The starting design is a 123-residue nanobody that finds no well-defined position on its target, a PEP-CTERM protein-sorting domain-containing protein from Pseudoduganella. All structures and outcomes here are computed predictions, untested at the bench.

Target sequence: MKLFSKLAAAAVCALAASTASADFLDSHISFHNDVIYHSFILEQSGGLTAWTDSYGLDPADPANFDPIVSLWREGVLVASNDDNDSIRPGEQGIYDAGFIAYGLTPGSYLFTISAYDNFALGTTLGAGFLRDGETPIVLANWCEPAGVCNPGEFVRLNWAVTPVPEPTTWAMLAAGLALAGAAARRRRG

Starting nanobody, numbered sequentially rather than by an antibody scheme: EVQLLESGGGEVQPGGSLRLSCAASGFTLSRYLMSWYRQAPGKQREWVSVITKDGSIRYAESVKGRFTISRDNAKNTLYLQMSSLRAEDTAVYYCVRIDHSPPVTVPEEFEYWGQGTLVTVKP

Co-folded model of the target and the binder:
């Protein structure tokens, strides 16, 4: 009885899972030149807000590596950032990443996460990353170029999708409002 | 207005040397990740070298030991000193500014390309 009730409640929650809520990825790198890849499907046109909150709030003693986050569509850069603590003020350290991407179309998207300064070399994913081809160095034995040594391996990437109606829907909404306004004037007039 | 203007290309014999320059205007070059790319006829663009804001330098394996990237902050100019040139180095060389720092929603703002300068290494 109780097990069926829990399963039914879980199924109902799963069916409602398409609502716009924040998602996150907890992950790690082992080496200075590792790149984390995470794909997702965007179901509707809209915007995407992304941010990390894993660097640590004390810049003199950061908890984890300084992340660089990029978003890709079919191997082409959509958005990128290495330093933005303004997405969630007070929750992000000064070198956490974040951005807001607008005008996204439905389809498959890819996040990449790497440690500073392992930047993407261009606007195509195939261009690779700055530290590609280097002999891997474990983070416990590595210093970031800004002088931070032995950073933690953990990263949390958060994102939230804000769907917008299709352009045809906006056109129909605007036309409906105009017709309703015209009808209201005629009835009063 | 952001501009990148490459110069110094030309024809050279195998084993020769050239120095490419990239004059930047409209921004402070040392505040960005600056790269050289090249494109040989009929091939895809290929990354050559990069200097980061903090002065870290990397080279593609095919040019390591032969090419040297540098910058002169007083002149706001990026350089590529090429030596021991080979036929496979023949390409149009591009200066590229890359900026991942601001939250940017337009990809072309991450990457500004110069017009390129042609390097021809004679067979």
């Amino acid at each position: 009885m109780k097990l069926f009730s829990k399963l039914a409640a879980a199924a109902v929650c799963a069916l409602a899972a398409s609502t716009a809520s924040a998602d996150f990825l907890d992950s790690h790198i082992s080496f200075h030149n590792d790149v984390i890849y995470h794909s997702f499907i965007l179901e509707q046109s809209g915007g995407l807000t992304a941010w990390t909150d894993s660097y640590g709030l004390d810049p003199a003693d950061p908890a984890n590596f300084d992340p660089i986050v990029s978003l890709w569509r079919e191997g082409v850069l959509v958005a990128s950032n290495d330093d933005n603590d303004s997405i969630r003020p007070g929750e992000q350290g000064i070198y956490d990443a974040g951005f807001i991407a607008y005008g996204l179309t439905p389809g498959s998207y890819l996040f990449t996460i790497s440690a500073y300064d392992n930047f993407a070399l261009g606007t195509t994913l195939g261009a690779g990353f700055l530290r590609d081809g280097e002999t891997p160095i474990v983070l416990a034995n590595w210093c970031e170029p800004a002088g931070v040594c032995n950073p933690g391996e953990f990263v949390r990437l958060n994102w939230a999708v804000t769907p917008v109606p299709e352009p045809t829907t906006w056109a129909m909404l605007a036309a409906g409002l105009a017709l309703a306004g015209a009808a209201a004037r005629r009835r009063r007039g | 207005e952001v501009q990148l203007l490459e110069s110094g290309g030309g024809e050279v014999q195998p084993g020769g040397s050239l120095r490419l320059s990239c004059a930047a205007s409209g921004f402070t070059l040392s505040r960005y990740l600056m790269s050289w790319y090249r494109q040989a006829p009929g091939k895809q663009r290929e990354w050559v070298s990069v200097i980061t804001k903090d002065g870290s330098i990397r080279y593609a394996e095919s040019v390591k030991g032969r090419f040297t990237i540098s910058r002169d902050n007083a002149k706001n100019t990026l350089y590529l000193q090429m030596s021991s040139l080979r036929a496979e180095d023949t390409a149009v060389y591009y200066c590229v500014r890359i900026d991942h720092s601001p939250p940017v929603t337009v990809p072309e703002e991450f990457e500004y390309w110069g017009q390129g300068t042609l390097v021809t290494v004679k067979p």

The first design carries T52N/R58M in CDR2, where neither Thr52 nor Arg58 has contacts we can assign. In the prediction, the pair appears to compromise binding. The nanobody still has no reliable placement, so there is no structural explanation to offer.

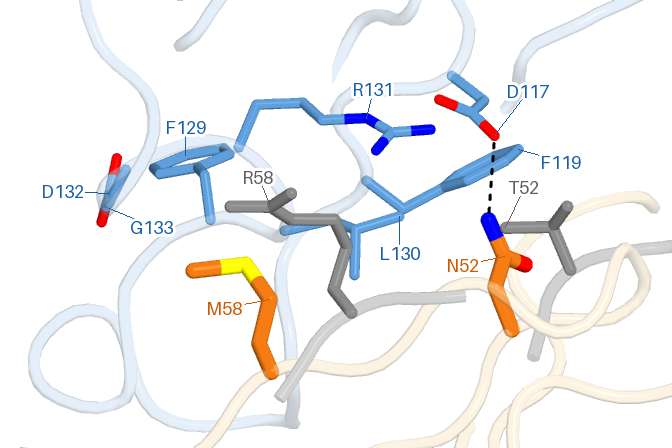
T52N/R58M, with old side chains in gray, new ones in orange and target residues, including Asp117, Phe119 and Leu130, in blue. Dashes in these pictures mark polar contacts in a single prediction; the text follows the consensus of the predictions, so the two can differ.

Again from the start, E111D shortens an acidic CDR3 side chain whose partners are equally unknown. In this variant, the modelled interaction with the target is weakened. The pose remains too uncertain to say why.

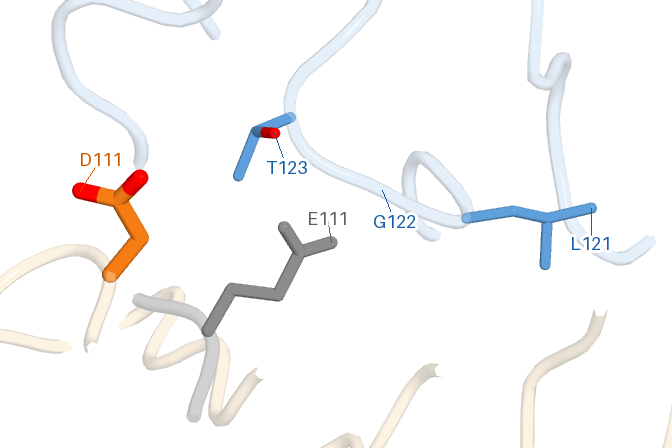
E111D with target Leu121, Gly122 and Thr123.

R58L replaces the still unplaced Arg58 with a branched hydrophobic residue. The calculation suggests poorer binding. No clear interface emerges, and the starting sequence remains the best design so far.

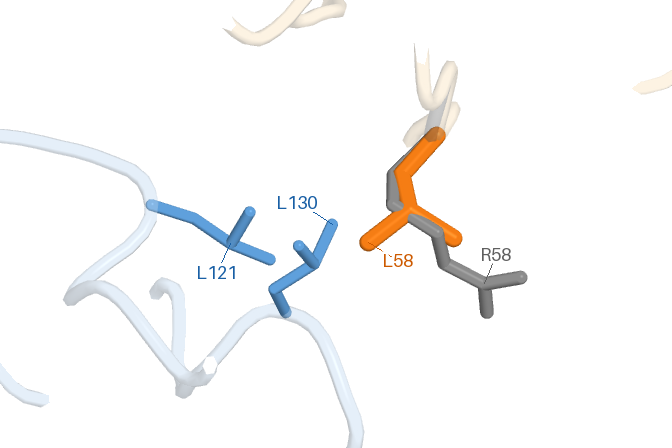
R58L with target Leu121 and Leu130, the old binder superposed on the new pose.

R58K changes the same arginine but keeps its positive charge. This mutation is predicted to boost binding, and it is carried forward. The nanobody now adopts a definite pose, with its Lys58 lying against target Leu121 and Leu130 and hydrogen bonding to the backbone of target Leu130 and Asp132. Lysine plausibly suits the site because it combines a slender hydrocarbon stem with a compact charged tip. Methionine and leucine lack that tip, and arginine's is bulkier.

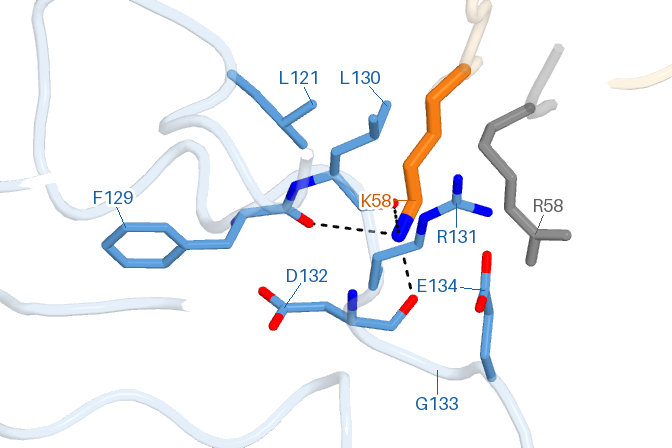
R58K with target Leu121, Leu130 and Asp132.

S56T adds a methyl group to Ser56 in CDR2, which only grazes target Asp117, Leu130 and Arg131. The computed interaction is weaker than in the best design so far. Thr56 rests against target Leu130, while the binder's Lys58 loses its packing with target Leu121, so the branched side chain may gain its contact at a neighbour's expense.

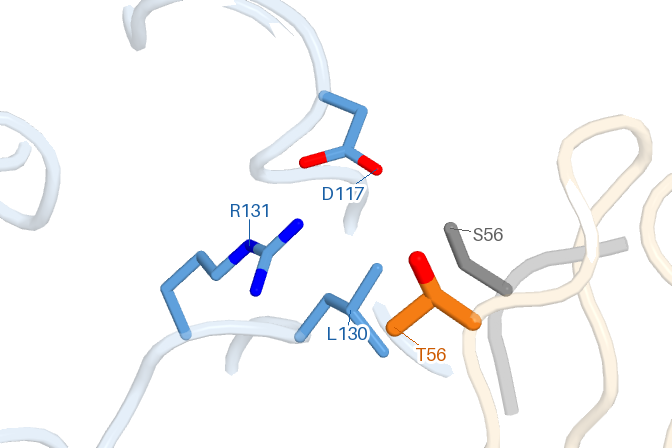
S56T with target Asp117, Leu130 and Arg131.

T52Q/E111N alters Thr52, which sits against target Leu130, and Glu111, which leans on target Thr123. Modelling suggests far poorer binding, and the defined pose is lost. Glutamine may be too long for the space beside Leu130, but we cannot separate that from the loss of charge at binder position 111.

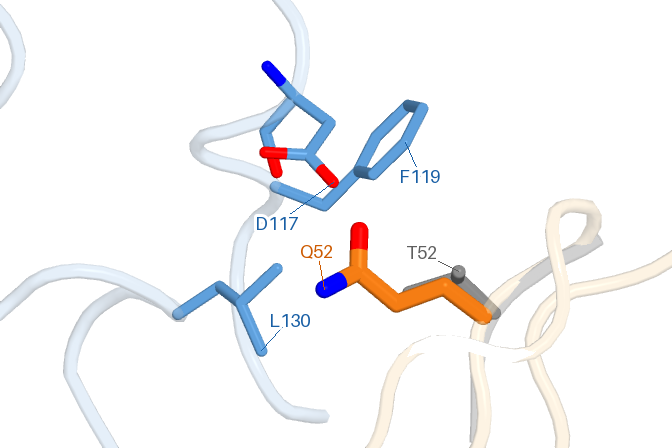
T52Q with target Asp117, Phe119 and Leu130, the variant superposed on the earlier design's pose.

E111D now comes in the Lys58 background, where Glu111 contacts target Thr123. It appears neutral for predicted binding and is not adopted. Asp111 keeps the same contact. Elsewhere in CDR3, the backbones of Pro102 and Pro103 gain hydrogen bonds to target Asn81 and Ile100 respectively, and Thr105 meets target Ala79, yet these additions bring no clear benefit.

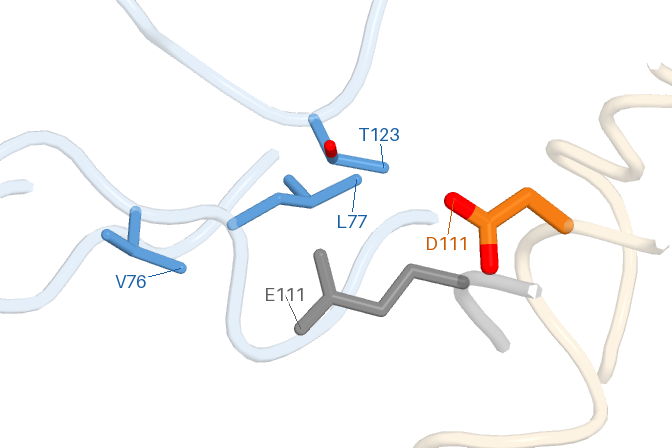
E111D with target Val76, Leu77 and Thr123.

L33M changes a CDR1 leucine that lies against target Phe119. In this variant, the predicted interaction is strengthened, making L33M/R58K the best design so far. Met33 keeps the contact with Phe119 and also reaches target Leu121. Its longer, unbranched chain probably lets it cover more of this hydrophobic patch.

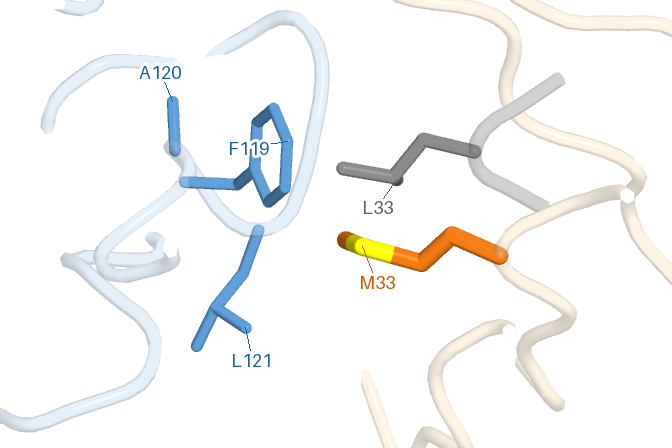
L33M with target Phe119, Ala120 and Leu121.

S56T returns in this background, where the binder's Ser56 hydrogen bonds to target Asp117 and Arg131. The calculation points to poorer binding. Thr56 gives up both polar partners for contact with target Leu130, apparently too little compensation, and serine stays.

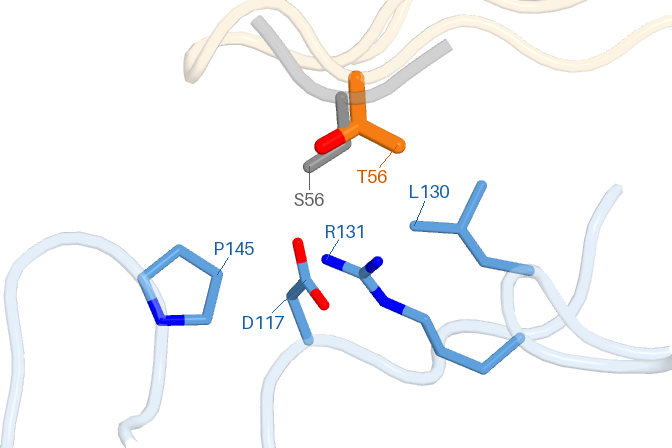
S56T with target Asp117, Leu130, Arg131 and Pro145.

S56R/E111D replaces that same hydrogen-bonding serine and shortens Glu111, which at this stage touches target Thr123 and bonds to its backbone. The pair is predicted to boost binding greatly, and both mutations are kept. Arg56 forms salt bridges with target Asp117 and Glu134 and lies along Leu130, although it also approaches the like charge of target Arg131. Asp111 has no steady partner, while the binder's framework Tyr37 gains contact with target Gly122 and hydrogen bonds to the backbone of Thr123 and Thr124. In exchange, binder Asp54 and Lys58 lose hydrogen bonds to target Tyr116 and Asp132, and binder Phe110 leaves target Ser80. The salt bridges are an attractive explanation, since E111D alone does not help in earlier backgrounds, but S56R is not tested by itself, so the gain belongs to the pair.

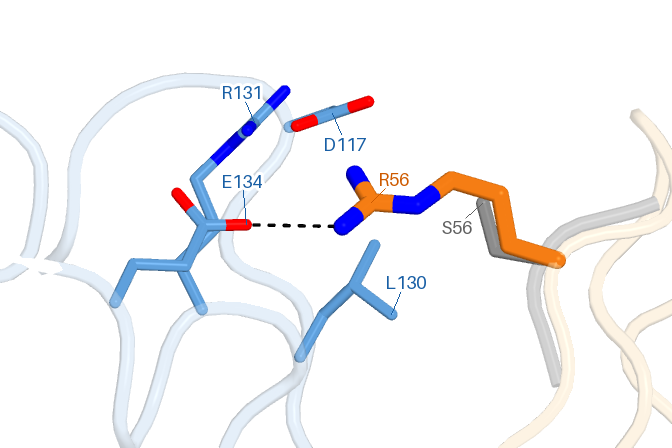
S56R with target Asp117, Leu130, Arg131 and Glu134, the old binder superposed on the new pose.

Building on that design, V96K/S101N changes two CDR3 residues: Val96, which just brushes target Thr123, and Ser101, whose backbone bonds to target Asn81. The modelled interaction is greatly weakened. Lys96 packs against Thr123, Asn101 retains the backbone bond, and binder His100 gains one to Asn81, but binder Arg56 loses its salt bridge to target Glu134. A long, charged residue at the base of CDR3 may disturb the fit, though either mutation could be responsible.

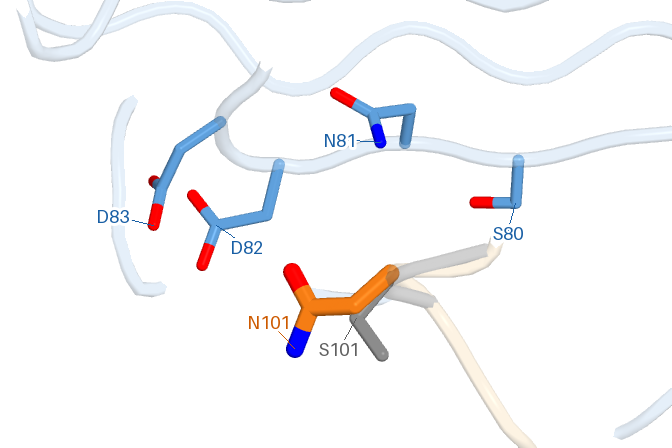
S101N with target Ser80, Asn81, Asp82 and Asp83.

I98T puts a smaller, polar residue in place of Ile98, which covers target Gly122. Modelling suggests far poorer binding, and the nanobody can no longer be placed reliably. Glycine leaves the target backbone open to close approach, and isoleucine probably supplies the hydrophobic bulk needed to fit against it, perhaps supporting CDR3 as well.

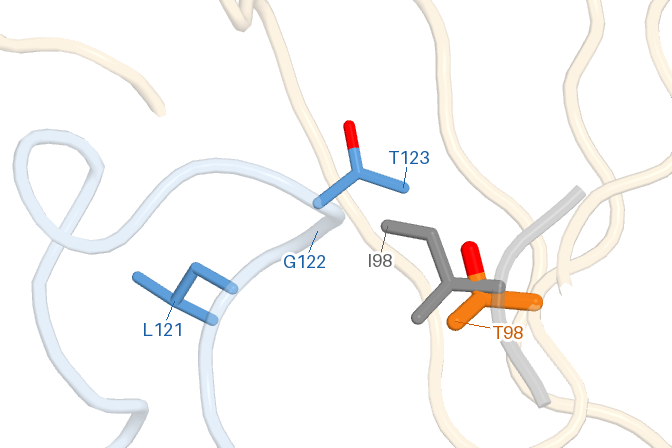
I98T with target Leu121, Gly122 and Thr123.

V104A trims the CDR3 valine that rests on target Tyr102. In the prediction, this appears to compromise binding. Ala104 only skims target Asn84, and the loop's bonding shifts. Binder His100 and Ser101 gain bonds to target Asn81 and Asp82 respectively, while the backbone bonds from Ser101 to target Asn81 and from Pro103 to target Ile100 disappear, as does the Arg56 bridge to target Glu134. Valine may help hold the loop in register along the target strand.

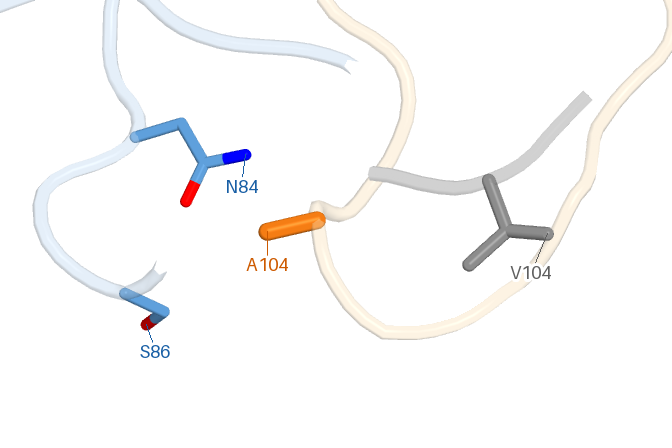
V104A with target Asn84 and Ser86, the old binder superposed on the new pose.

R56S/V104Y removes the arginine bridging target Asp117 and Glu134 and puts an aromatic ring where Val104 meets target Tyr102. In this variant, the computed interaction is much weaker. Ser56 hardly reaches target Leu130, and Tyr104 packs against target Ile100 instead of Tyr102. Binder Trp47, Thr52 and His100 also lose interactions. The missing salt bridges are a likely cost, though the larger ring may contribute.

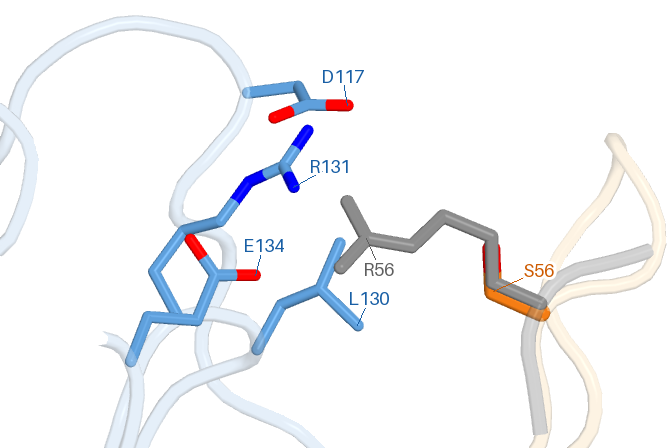
R56S with target Asp117, Leu130, Arg131 and Glu134.

H100Q replaces a CDR3 histidine that nestles against target Ser80, Phe119 and Ala120, hydrogen bonds to Ser80 and the Ala120 backbone, and pairs its own backbone with that of target Asp82. The calculation suggests far poorer binding. Gln100 retains only the Phe119 contact. Binder Ser101 gains a bond to target Asp82, but Met33, Tyr37 and Trp47 of the binder all lose interactions. Glutamine can hydrogen bond too, so the flat ring and the precise placement of its nitrogens probably matter here.

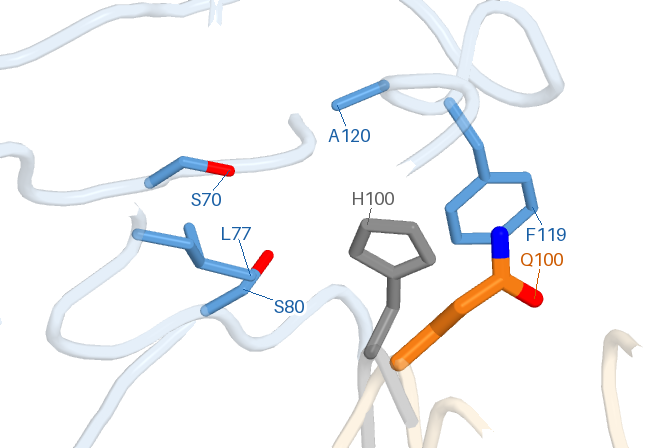
H100Q with target Ser80, Phe119 and Ala120.

R56S/K58R effectively moves the arginine along CDR2, from its salt bridges with target Asp117 and Glu134 to where Lys58 lies over target Leu121 and Leu130. The pair is predicted to compromise binding severely. Arg58 keeps both leucine contacts and bonds to the Leu130 backbone, but Ser56 makes only a glancing contact, and binder Trp47 and His100 lose bonds to the target backbone. Arginine at position 58 seems unable to substitute for one at 56, and may carry a cost of its own.

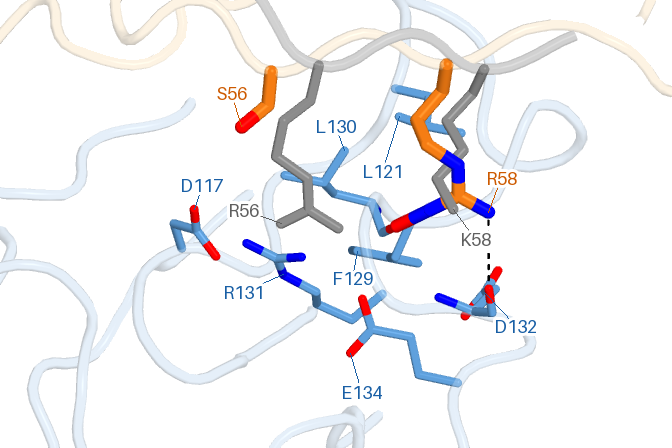
R56S/K58R with target Asp117, Leu121, Leu130 and Glu134.

S101Y puts a large ring on a residue that engages target Asn81 through its backbone. The modelled interaction is greatly weakened. Tyr101 keeps that bond and adds packing against target Asp82 and Phe119, but binder Trp47 loses its bond to the target Leu121 backbone, and Arg56 its bridge to target Glu134. Accommodating the ring may shift the rest of the nanobody.

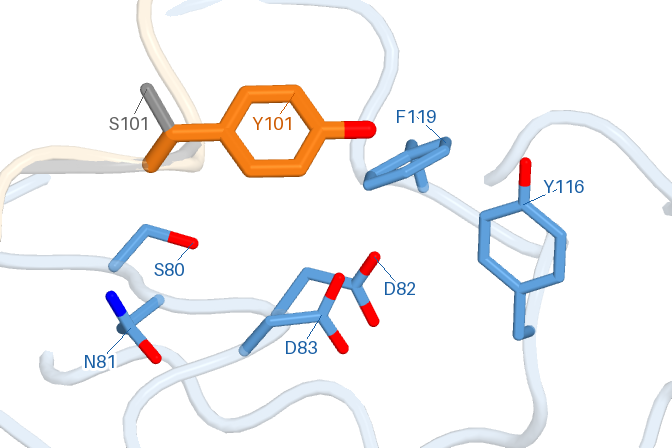
S101Y with target Asn81, Asp82 and Phe119.

D99M/V104E changes Asp99, which lightly touches target Ser80, and Val104, the partner of target Tyr102. Modelling suggests far poorer binding. Met99 finds no lasting contact, while Glu104 lies against target Ile100 and Tyr102 and hydrogen bonds to the latter. CDR3 gains other contacts, but binder Trp47 and His100 lose their bonds to the backbone of target Leu121 and Asp82. Moving the negative charge could alter the loop's shape or partly bury a carboxylate; the contacts do not settle the cause.

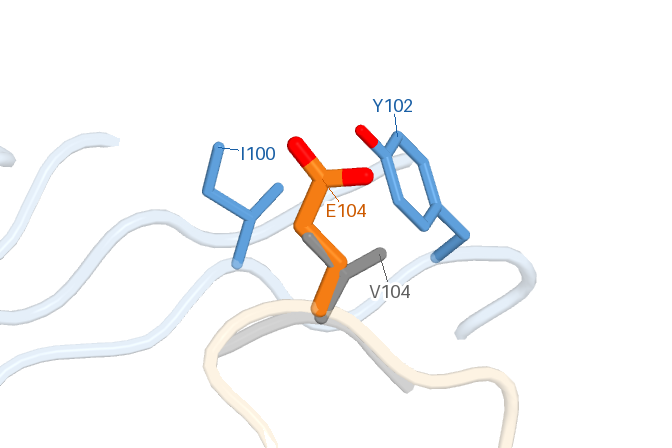
V104E with target Ile100 and Tyr102.

The best design overall is L33M/S56R/R58K/E111D. It has a confidently modelled interface and is predicted to bind far better than the starting nanobody.

Final sequence: EVQLLESGGGEVQPGGSLRLSCAASGFTLSRYMMSWYRQAPGKQREWVSVITKDGRIKYAESVKGRFTISRDNAKNTLYLQMSSLRAEDTAVYYCVRIDHSPPVTVPEEFDYWGQGTLVTVKP

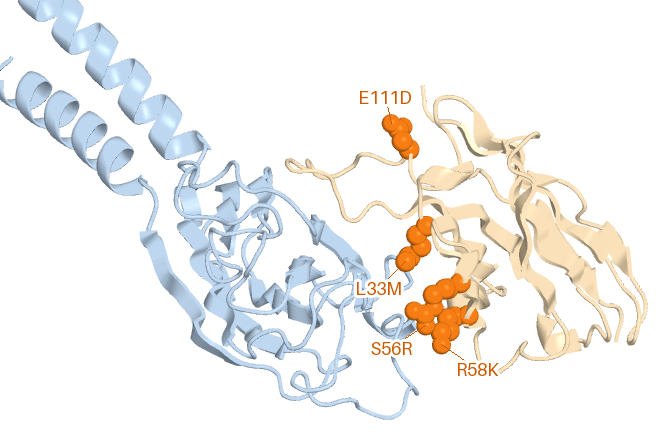
The final complex, with the target in pale blue, the binder in pale orange and the side chains that differ from the start as orange spheres.

The predictions favor a binder that covers the target's hydrophobic Phe119, Leu121 and Leu130 and satisfies the polar groups around them. On the nanobody, that means a flexible methionine at 33, a small threonine at 52 and lysine at 58, supported by Val50 and by framework Tyr37 and Trp47, both of which bond to the target backbone. Arginine at 56, introduced together with aspartate at 111, has the length and charge to reach target Asp117 and Glu134. In CDR3, the favored residues are a hydrophobic isoleucine at 98, histidine at 100, a small serine at 101 and valine at 104, with Pro103 and Thr105 pairing backbone to backbone with the target around Ile100 and Tyr102.

The predictions argue against threonine at binder positions 56 or 98, leucine at 58, glutamine at 100, tyrosine at 101 and alanine at 104. Amide side chains at 52, lysine at 96, methionine at 99, and tyrosine or glutamate at 104 are suspect too, though each appears only alongside another mutation. Above all, they favor keeping the CDR2, framework and CDR3 contacts intact together, since several poorer designs gain a local contact while losing others across the interface.